# Mutating a nanobody against a RelE/ParE family toxin

The target is a type II toxin-antitoxin system RelE/ParE family toxin from Pseudonocardiaceae.

Target sequence: MRQPIWRYYEAPGGGQTAAREIAKELGGDVRLVAKLAGLQDRITSGETLPRDCTPLGDGLVEARLSVQRNEWRLFYAVREDGLVLLALCFAAKKSQTIPRMIKQARKRLAEWDRRV

Starting nanobody, numbered sequentially: DVQLVESGGGLVQPGGSLRLSCAASGRTISNTIVGWFRQAPGKEREFVVAIYRGIIITDAVSLEGRFTISRDNAKNTVYLQINSLRPEDTAVYYCASLEPTSSGSSIETANYDYWGQGTLVTVSS

This is the structural model for those sequences.
Amino acid sequence: MRQPIWRYYEAPGGGQTAAREIAKELGGDVRLVAKLAGLQDRITSGETLPRDCTPLGDGLVEARLSVQRNEWRLFYAVREDGLVLLALCFAAKKSQTIPRMIKQARKRLAEWDRRV
Amino acid sequence: DVQLVESGGGLVQPGGSLRLSCAASGRTISNTIVGWFRQAPGKEREFVVAIYRGIIITDAVSLEGRFTISRDNAKNTVYLQINSLRPEDTAVYYCASLEPTSSGSSIETANYDYWGQGTLVTVSS
């Protein structure tokens, strides 16, 4: 049975990507990178902790990364019958409101879904 | 206890492309941070880009969009695709690995445990 794989949203033309958002926020800090990877592993294996994720409907999920006083959100969607975990956006909570992040994630997901 | 071997370097014209390979042996590198660094003549070794699992680690150089890192876990290999090559990209390119349990920064050369021998990229003018 295939395990789901992570893919990272990239806007047409390459101007906005979830990978660049992650890179901007984590800055190569090994501890932070490892903590995000750990969260992604728990999502992949279906072994999420109670505070890891909040489903938002239509396959959209809010994942939480908290380190000391800093909080980030990873918004992702489940696609291709559960085989793809699509990272849609990543932002620090202090830099954006949750509703704005959700709006951005849904916009990117709608754009992704229109691709043939 | 891991050996890293870079390949794919060579002489290219400005505007060309190269794909560098970092093949690992001795241990799998799928669970390590793998970084690409480069050293131009007379300059210090500098960070280009790194990858850990599916997480890409970048700084100002890779934000130009000309450098794309990827990995093939089945081949125990990491790739660096360099597009739109310019004379200032001329350097020896190194891959290196770093255990994700260390502290510090994955953009600093001093933190990397294992290094390849390097592969020379020359961009003619």
């Amino acid at each position: 049975m295939r395990q789901p794989i992570w893919r990272y949203y990239e806007a047409p033309g390459g101007g906005q990507t979830a990978a660049r958002e992650i890179a901007k926020e984590l800055g190569g800090d090994v501890r932070l990178v490892a903590k995000l990877a750990g969260l992604q592993d728990r999502i992949t294996s279906g072994e999420t902790l109670p505070r890891d994720c909040t489903p938002l409907g239509d396959g959209l999920v809010e994942a939480r990364l908290s380190v000391q006083r800093n909080e980030w959100r990873l918004f992702y969607a489940v696609r291709e019958d559960g085989l793809v975990l699509l990272a849609l956006c990543f932002a620090a909570k202090k830099s954006q409101t949750i509703p704005r992040m959700i709006k951005q994630a849904r916009k990117r997901l709608a754009e992704w879904d229109r691709r043939v | 206890d891991v050996q890293l071997v870079e390949s794919g370097g060579g002489l290219v014209q400005p505007g060309g492309s190269l794909r560098l390979s970092c093949a690992a042996s001795g241990r799998t590198i799928s669970n390590t941070i793998v970084g690409w660094f480069r050293q131009a003549p007379g300059k210090e070794r500098e960070f280009v880009v790194a990858i850990y699992r599916g997480i890409i680690i970048t700084d100002a150089v890779s934000l130009e969009g000309r450098f794309t890192i990827s990995r093939d876990n089945a081949k125990n290999t990491v790739y660096l695709q360099i597009n739109s090559l310019r004379p200032e990209d001329t350097a020896v390119y190194y891959c290196a690995s770093l255990e994700p349990t260390s502290s510090g920064s994955s953009i600093e050369t001093a933190n990397y445990d294992y290094w390849g021998q390097g592969t020379l990229v020359t961009v003619s003018s």

All structures here are predicted, and every verdict on binding is computed from them rather than measured.

## CDR1, CDR2 and the target helix around Val33

The first mutant changes the binder's isoleucine 55 to valine and glutamate 99 to valine, and is predicted to bind less tightly than the starting design. Ile55 rests against target Val33, Leu36 and Ala37. Valine, one carbon shorter, loses Ala37, which may explain the drop, though position 99 also gives up a faint contact with target Val30. The start remains the working design.

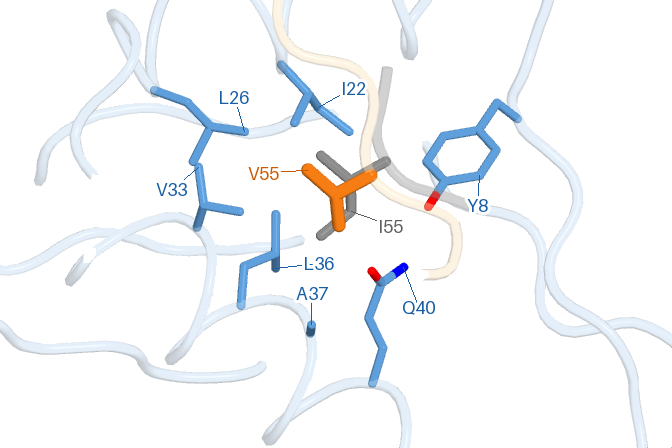
Isoleucine 55 to valine beside target Val33, Leu36 and Ala37, with the old side chain gray, the new one orange and target residues blue. In every panel, a dashed line is a polar contact in that particular model; the text follows the consensus of the predictions, so the two can differ.

Isoleucine 33 to tyrosine with glycine 54 to alanine is flagged for a predicted affinity loss. Tyr33 keeps the contact with target Val30, hydrogen bonds to its backbone and reaches Val33. However, Ala54 trades a backbone hydrogen bond to target Tyr8 for packing, and binder Ile57 leaves target Val33. These losses may outweigh the gains.

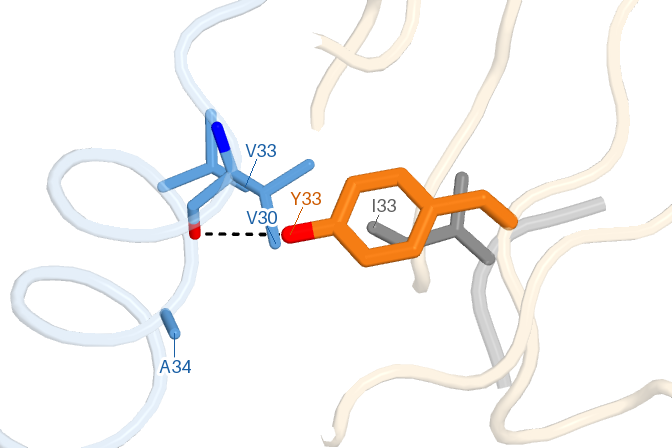
Isoleucine 33 to tyrosine near target Val30, Val33 and Ala34.

After isoleucine 55 to valine and serine 105 to lysine, the modelled interface is plausibly less stable. Valine keeps isoleucine's partners this time, but the pose shifts. Backbone hydrogen bonds to target Val30 and Gly28 pass from binder Gly104 and Ser106 to Lys105 and Ile107, a slip that may suit CDR3 less well.

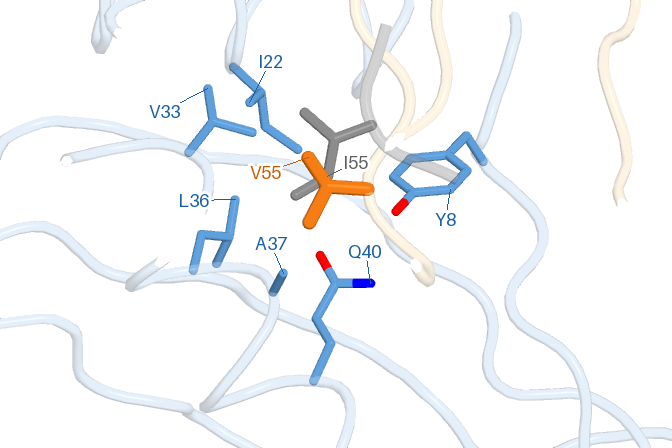
Isoleucine 55 to valine among target Ile22, Val33, Leu36 and Ala37.

The mutant with glycine 54 to leucine, isoleucine 56 to tyrosine and serine 102 to tyrosine is predicted to bind about as tightly as the working design. Leu54 retains the backbone bond to target Tyr8 and lies against Trp6 and Tyr8, while the new tyrosines meet target Ala19 and Arg31. The contacts don't explain why this extra packing earns nothing, and the mutant is not kept.

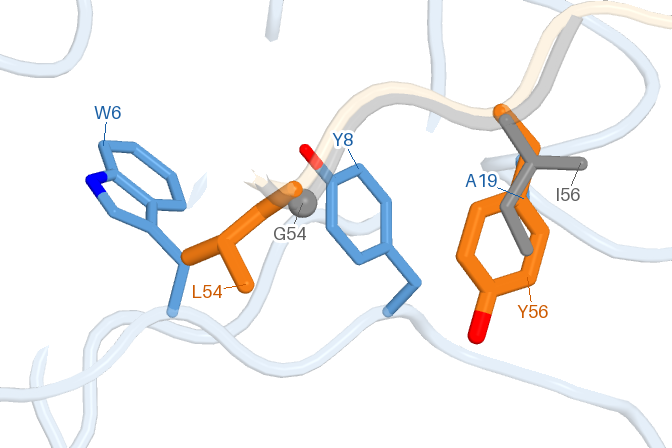
Glycine 54 to leucine and isoleucine 56 to tyrosine near target Trp6, Tyr8 and Ala19.

Arginine 53 to histidine with serine 106 to arginine is flagged for a large predicted affinity loss. The binder can no longer be placed reliably. Arg53 had formed a salt bridge with target Asp41, which the shorter, mostly neutral histidine is unlikely to replace. Arginine could equally disturb the spot where Ser106 bonded to target Gly28.

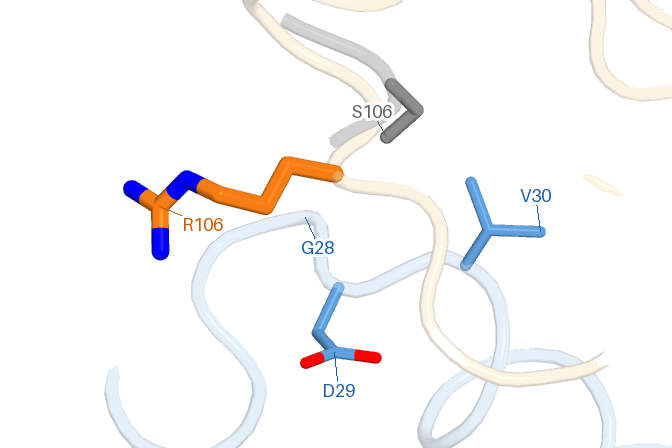
Serine 106 to arginine, laid onto the earlier pose beside target Gly28, Asp29 and Val30.

With tyrosine 52 to isoleucine, glycine 54 to phenylalanine and serine 102 to asparagine, the computed interface is plausibly less stable. The binder docks differently. Position 52 leaves target Val33 and Ala37 for Ala23, Phe54 takes over that hydrophobic patch, and Asn102 makes a backbone hydrogen bond with target Arg20. Moving the aromatic ring along the loop may encourage this rearrangement.

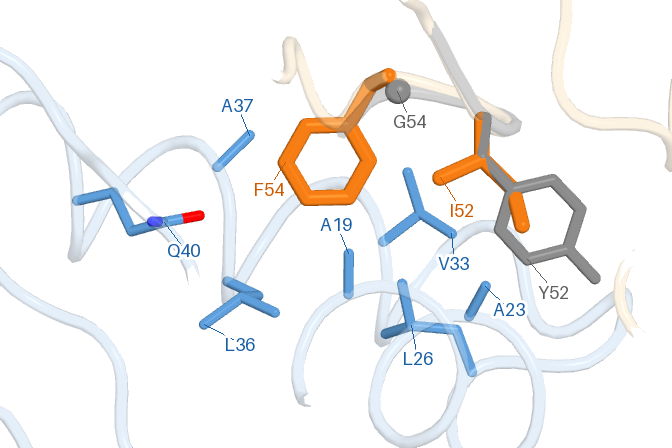
Glycine 54 to phenylalanine and tyrosine 52 to isoleucine near target Ala23, Val33 and Ala37, with the old binder laid onto the new pose.

## CDR3 at target Gly28 and CDR2 at target Tyr8

The mutant carrying serine 103 to aspartate and serine 106 to leucine is predicted to bind more tightly than the working design. Position 103, previously without a steady partner, forms a salt bridge with target Arg31. Leu106 keeps the backbone pairing with target Gly28 and replaces serine's side-chain hydrogen bond with packing. Binder Ile57 also gains target Ala23 and Leu26. Either mutation could be responsible, and both are carried forward.

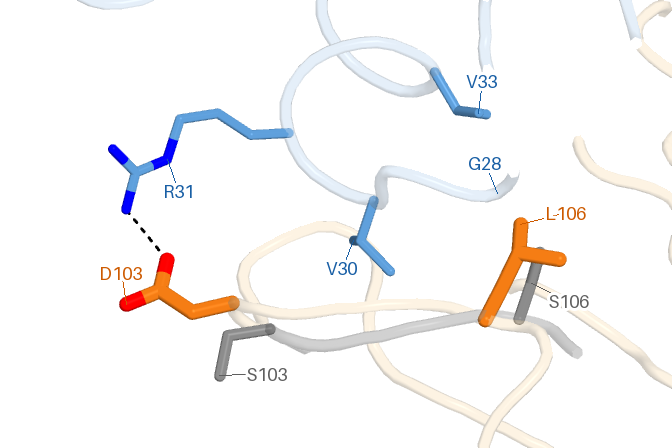
Serine 106 to leucine and serine 103 to aspartate near target Gly28, Val30 and Arg31.

Isoleucine 55 to tyrosine with serine 102 to proline draws a flag for a large predicted loss of affinity. No dependable pose emerges. Tyrosine may be too bulky for Ile55's place against the target helix, or proline may distort CDR3, where Ser102 only brushed target Val30 and Arg31.

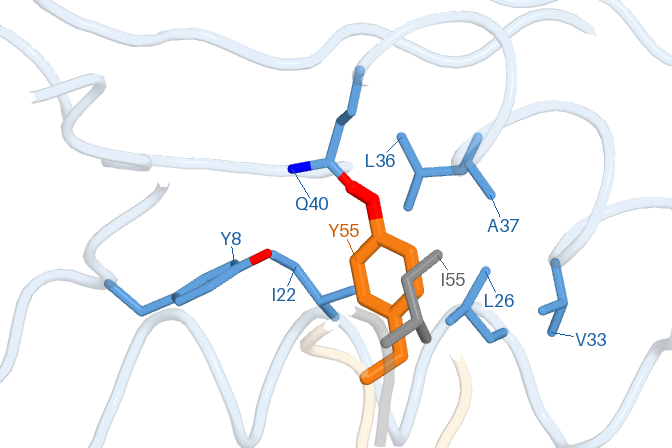
Isoleucine 55 to tyrosine with target Val33, Leu36 and Ala37.

After glycine 54 to threonine and asparagine 111 to serine, the modelled interface is plausibly more stable. In the working design, Gly54 only grazes target Tyr8. Threonine, offering both a methyl and a hydroxyl, packs against that ring and hydrogen bonds to target Tyr8 and Gln40. Position 111 has no steady contact before or after, so Thr54 is the likelier cause, though untested alone. Both join the working design.

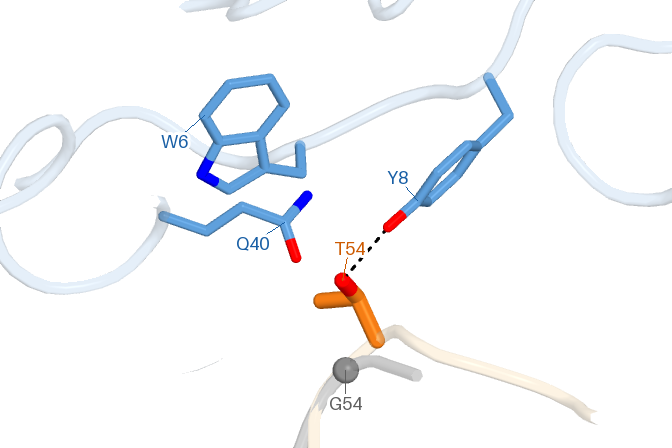
Glycine 54 to threonine beside target Trp6, Tyr8 and Gln40.

Changing threonine 54 to isoleucine, isoleucine 55 to histidine and serine 102 to leucine gives a mutant predicted to bind far less tightly. Its pose is too uncertain to read. Isoleucine removes the hydroxyl facing target Tyr8 and Gln40, and histidine brings a polar ring to a hydrophobic patch, so either could contribute.

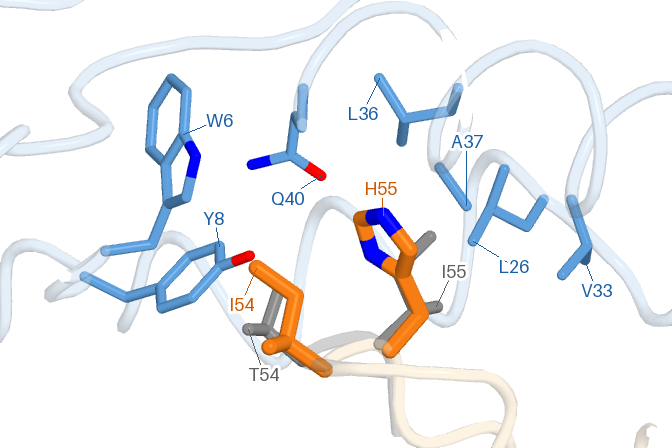
Isoleucine 55 to histidine and threonine 54 to isoleucine with target Tyr8, Val33, Leu36 and Gln40.

## The target's Gly27 to Val30 stretch and the neighbouring helix

Leucine 98 to phenylalanine with aspartate 103 to glutamate is flagged as making little difference to predicted affinity. Phe98 settles against target Val30, which leucine only skimmed. Asp103 has by now just a marginal contact with target Arg31, so there may be little to lose when Glu103 grazes Val30 instead. Neither mutation is kept.

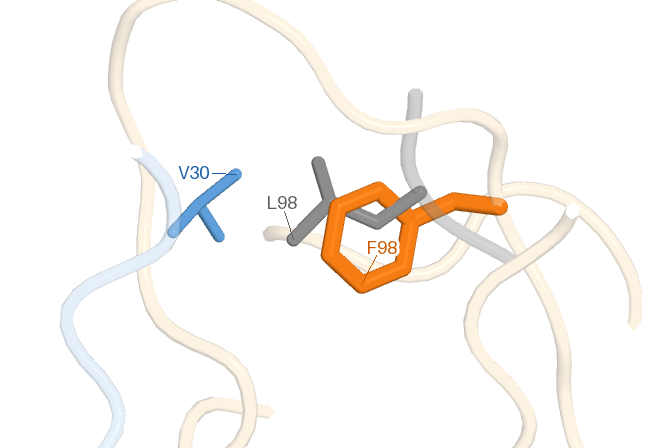
Leucine 98 to phenylalanine beside target Val30.

Following isoleucine 55 to methionine, serine 105 to tyrosine and leucine 106 to valine, the interface is expected to be much less stable. Met55 and Val106 keep their predecessors' partners, and Tyr105 adds packing with target Gly28 and Asp29. Yet binder Thr54 loses its hold on target Tyr8, and binder Ile57 leaves target Ala23. The longer methionine may be nudging its CDR2 neighbours away.

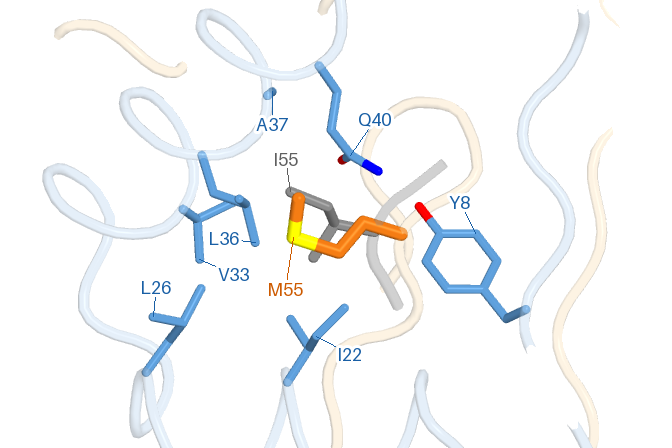
Isoleucine 55 to methionine among target Tyr8, Val33, Leu36 and Ala37.

The mutant with leucine 106 to alanine and serine 111 to aspartate is predicted to bind about as tightly as the working design. Alanine preserves both the backbone bond and the packing with target Gly28, suggesting that the main chain does much of the work here. Asp111 finds no steady partner, and binder Ile57 loses target Ala23. The working design stays unchanged.

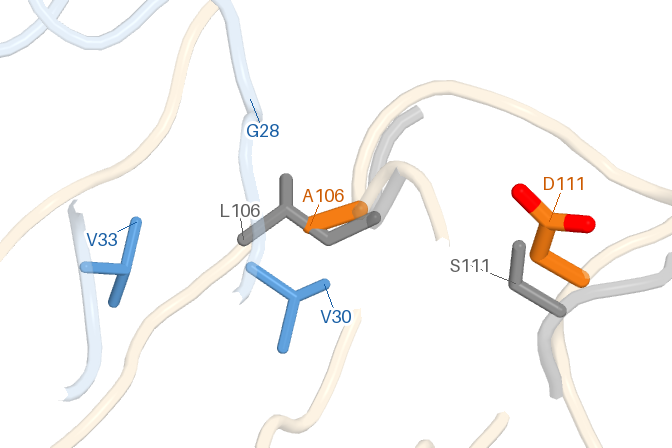
Leucine 106 to alanine and serine 111 to aspartate, with target Gly28, Val30 and Val33.

Isoleucine 55 to lysine with serine 105 to leucine is flagged for a steep fall in predicted affinity. Snug packing against the target helix gives way to glancing contacts, probably because lysine's charge is costly to bury. Binder Thr54 loses target Tyr8 and binder Ile33 loses target Val30, while Leu105, like serine, hardly meets the target.

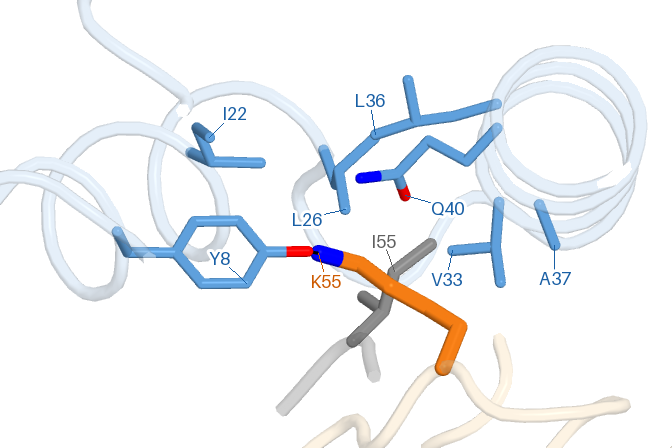
Isoleucine 55 to lysine among target Tyr8, Leu26, Leu36 and Ala37.

After threonine 54 to glutamine, leucine 106 to arginine and isoleucine 107 to phenylalanine, the modelled interface is plausibly far less stable. There is no trustworthy pose to explain why. Glutamine may be too long to reproduce threonine's bonds to target Tyr8 and Gln40. Arg106 is also suspect, having appeared in an earlier mutant that could not be placed.

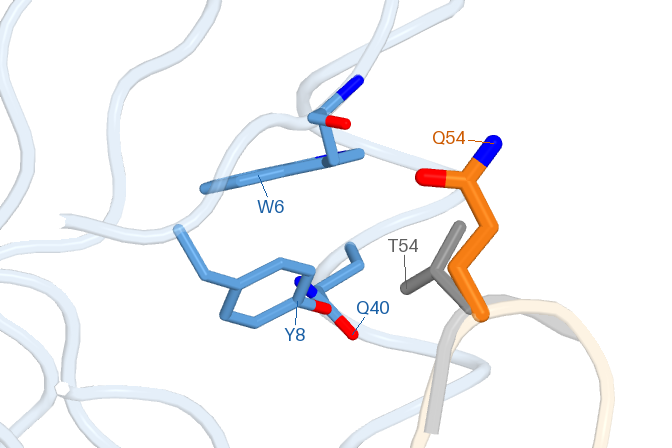
Threonine 54 to glutamine with target Trp6, Tyr8 and Gln40.

The mutant combining leucine 98 to isoleucine, threonine 101 to serine and isoleucine 107 to tyrosine is predicted to bind more tightly than the working design. Ile107 only brushed target Gly28, whereas Tyr107 lies against Gly27 and Gly28, whose lack of side chains may suit a flat ring. Ile98 still just grazes target Val30, and position 101 remains without a steady contact. Binder Thr54 gains target Trp6, and target Val30 gains binder Leu106 while losing Ile33. Tyr107 is the likeliest contributor, though not isolated, and all three mutations are kept.

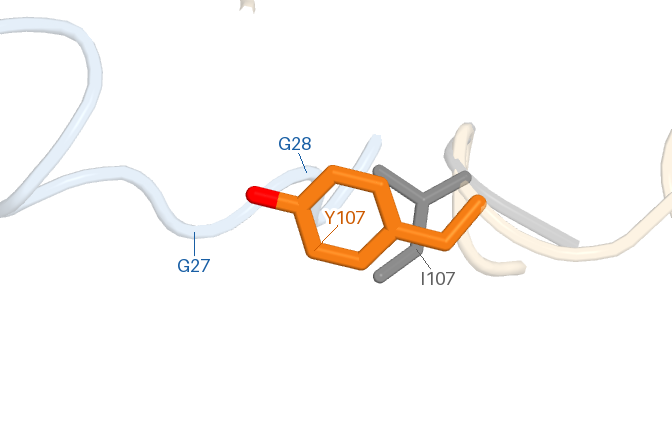
Isoleucine 107 to tyrosine beside target Gly27 and Gly28.

## The whole interface

That mutant is the best overall, predicted to bind far better than the start. It carries Thr54, Ile98, Ser101, Asp103, Leu106, Tyr107 and Ser111.

Final sequence: DVQLVESGGGLVQPGGSLRLSCAASGRTISNTIVGWFRQAPGKEREFVVAIYRTIIITDAVSLEGRFTISRDNAKNTVYLQINSLRPEDTAVYYCASIEPSSDGSLYETASYDYWGQGTLVTVSS

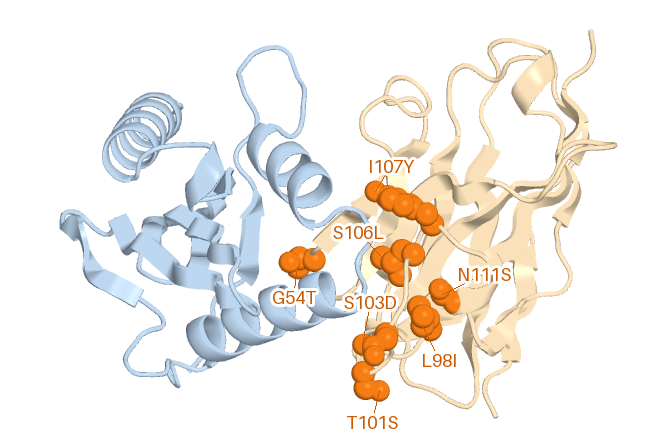
The final complex, with the target pale blue, the binder pale orange and side chains that differ from the start as orange spheres.

The predictions favor a hydrophobic CDR2 face, with Tyr52, Ile55 and Ile57 covering target Ala23, Leu26, Val33, Leu36 and Ala37. Beside it, they favor a positive Arg53 for target Asp41 and a small hydrogen-bonding Thr54 for target Tyr8. In CDR3, they favor backbone pairing from Gly104 and residue 106 to target Val30 and Gly28, with leucine or alanine at 106 and tyrosine at 107 over the target's glycines. Asp103's salt bridge does not persist, so it looks less central.

Above all, they argue against replacing Ile55: every mutant with a smaller, longer, aromatic or charged residue there fares worse, although each carries other mutations too. With the same caveat, avoid arginine at 106 and the removal of Tyr52 or Arg53.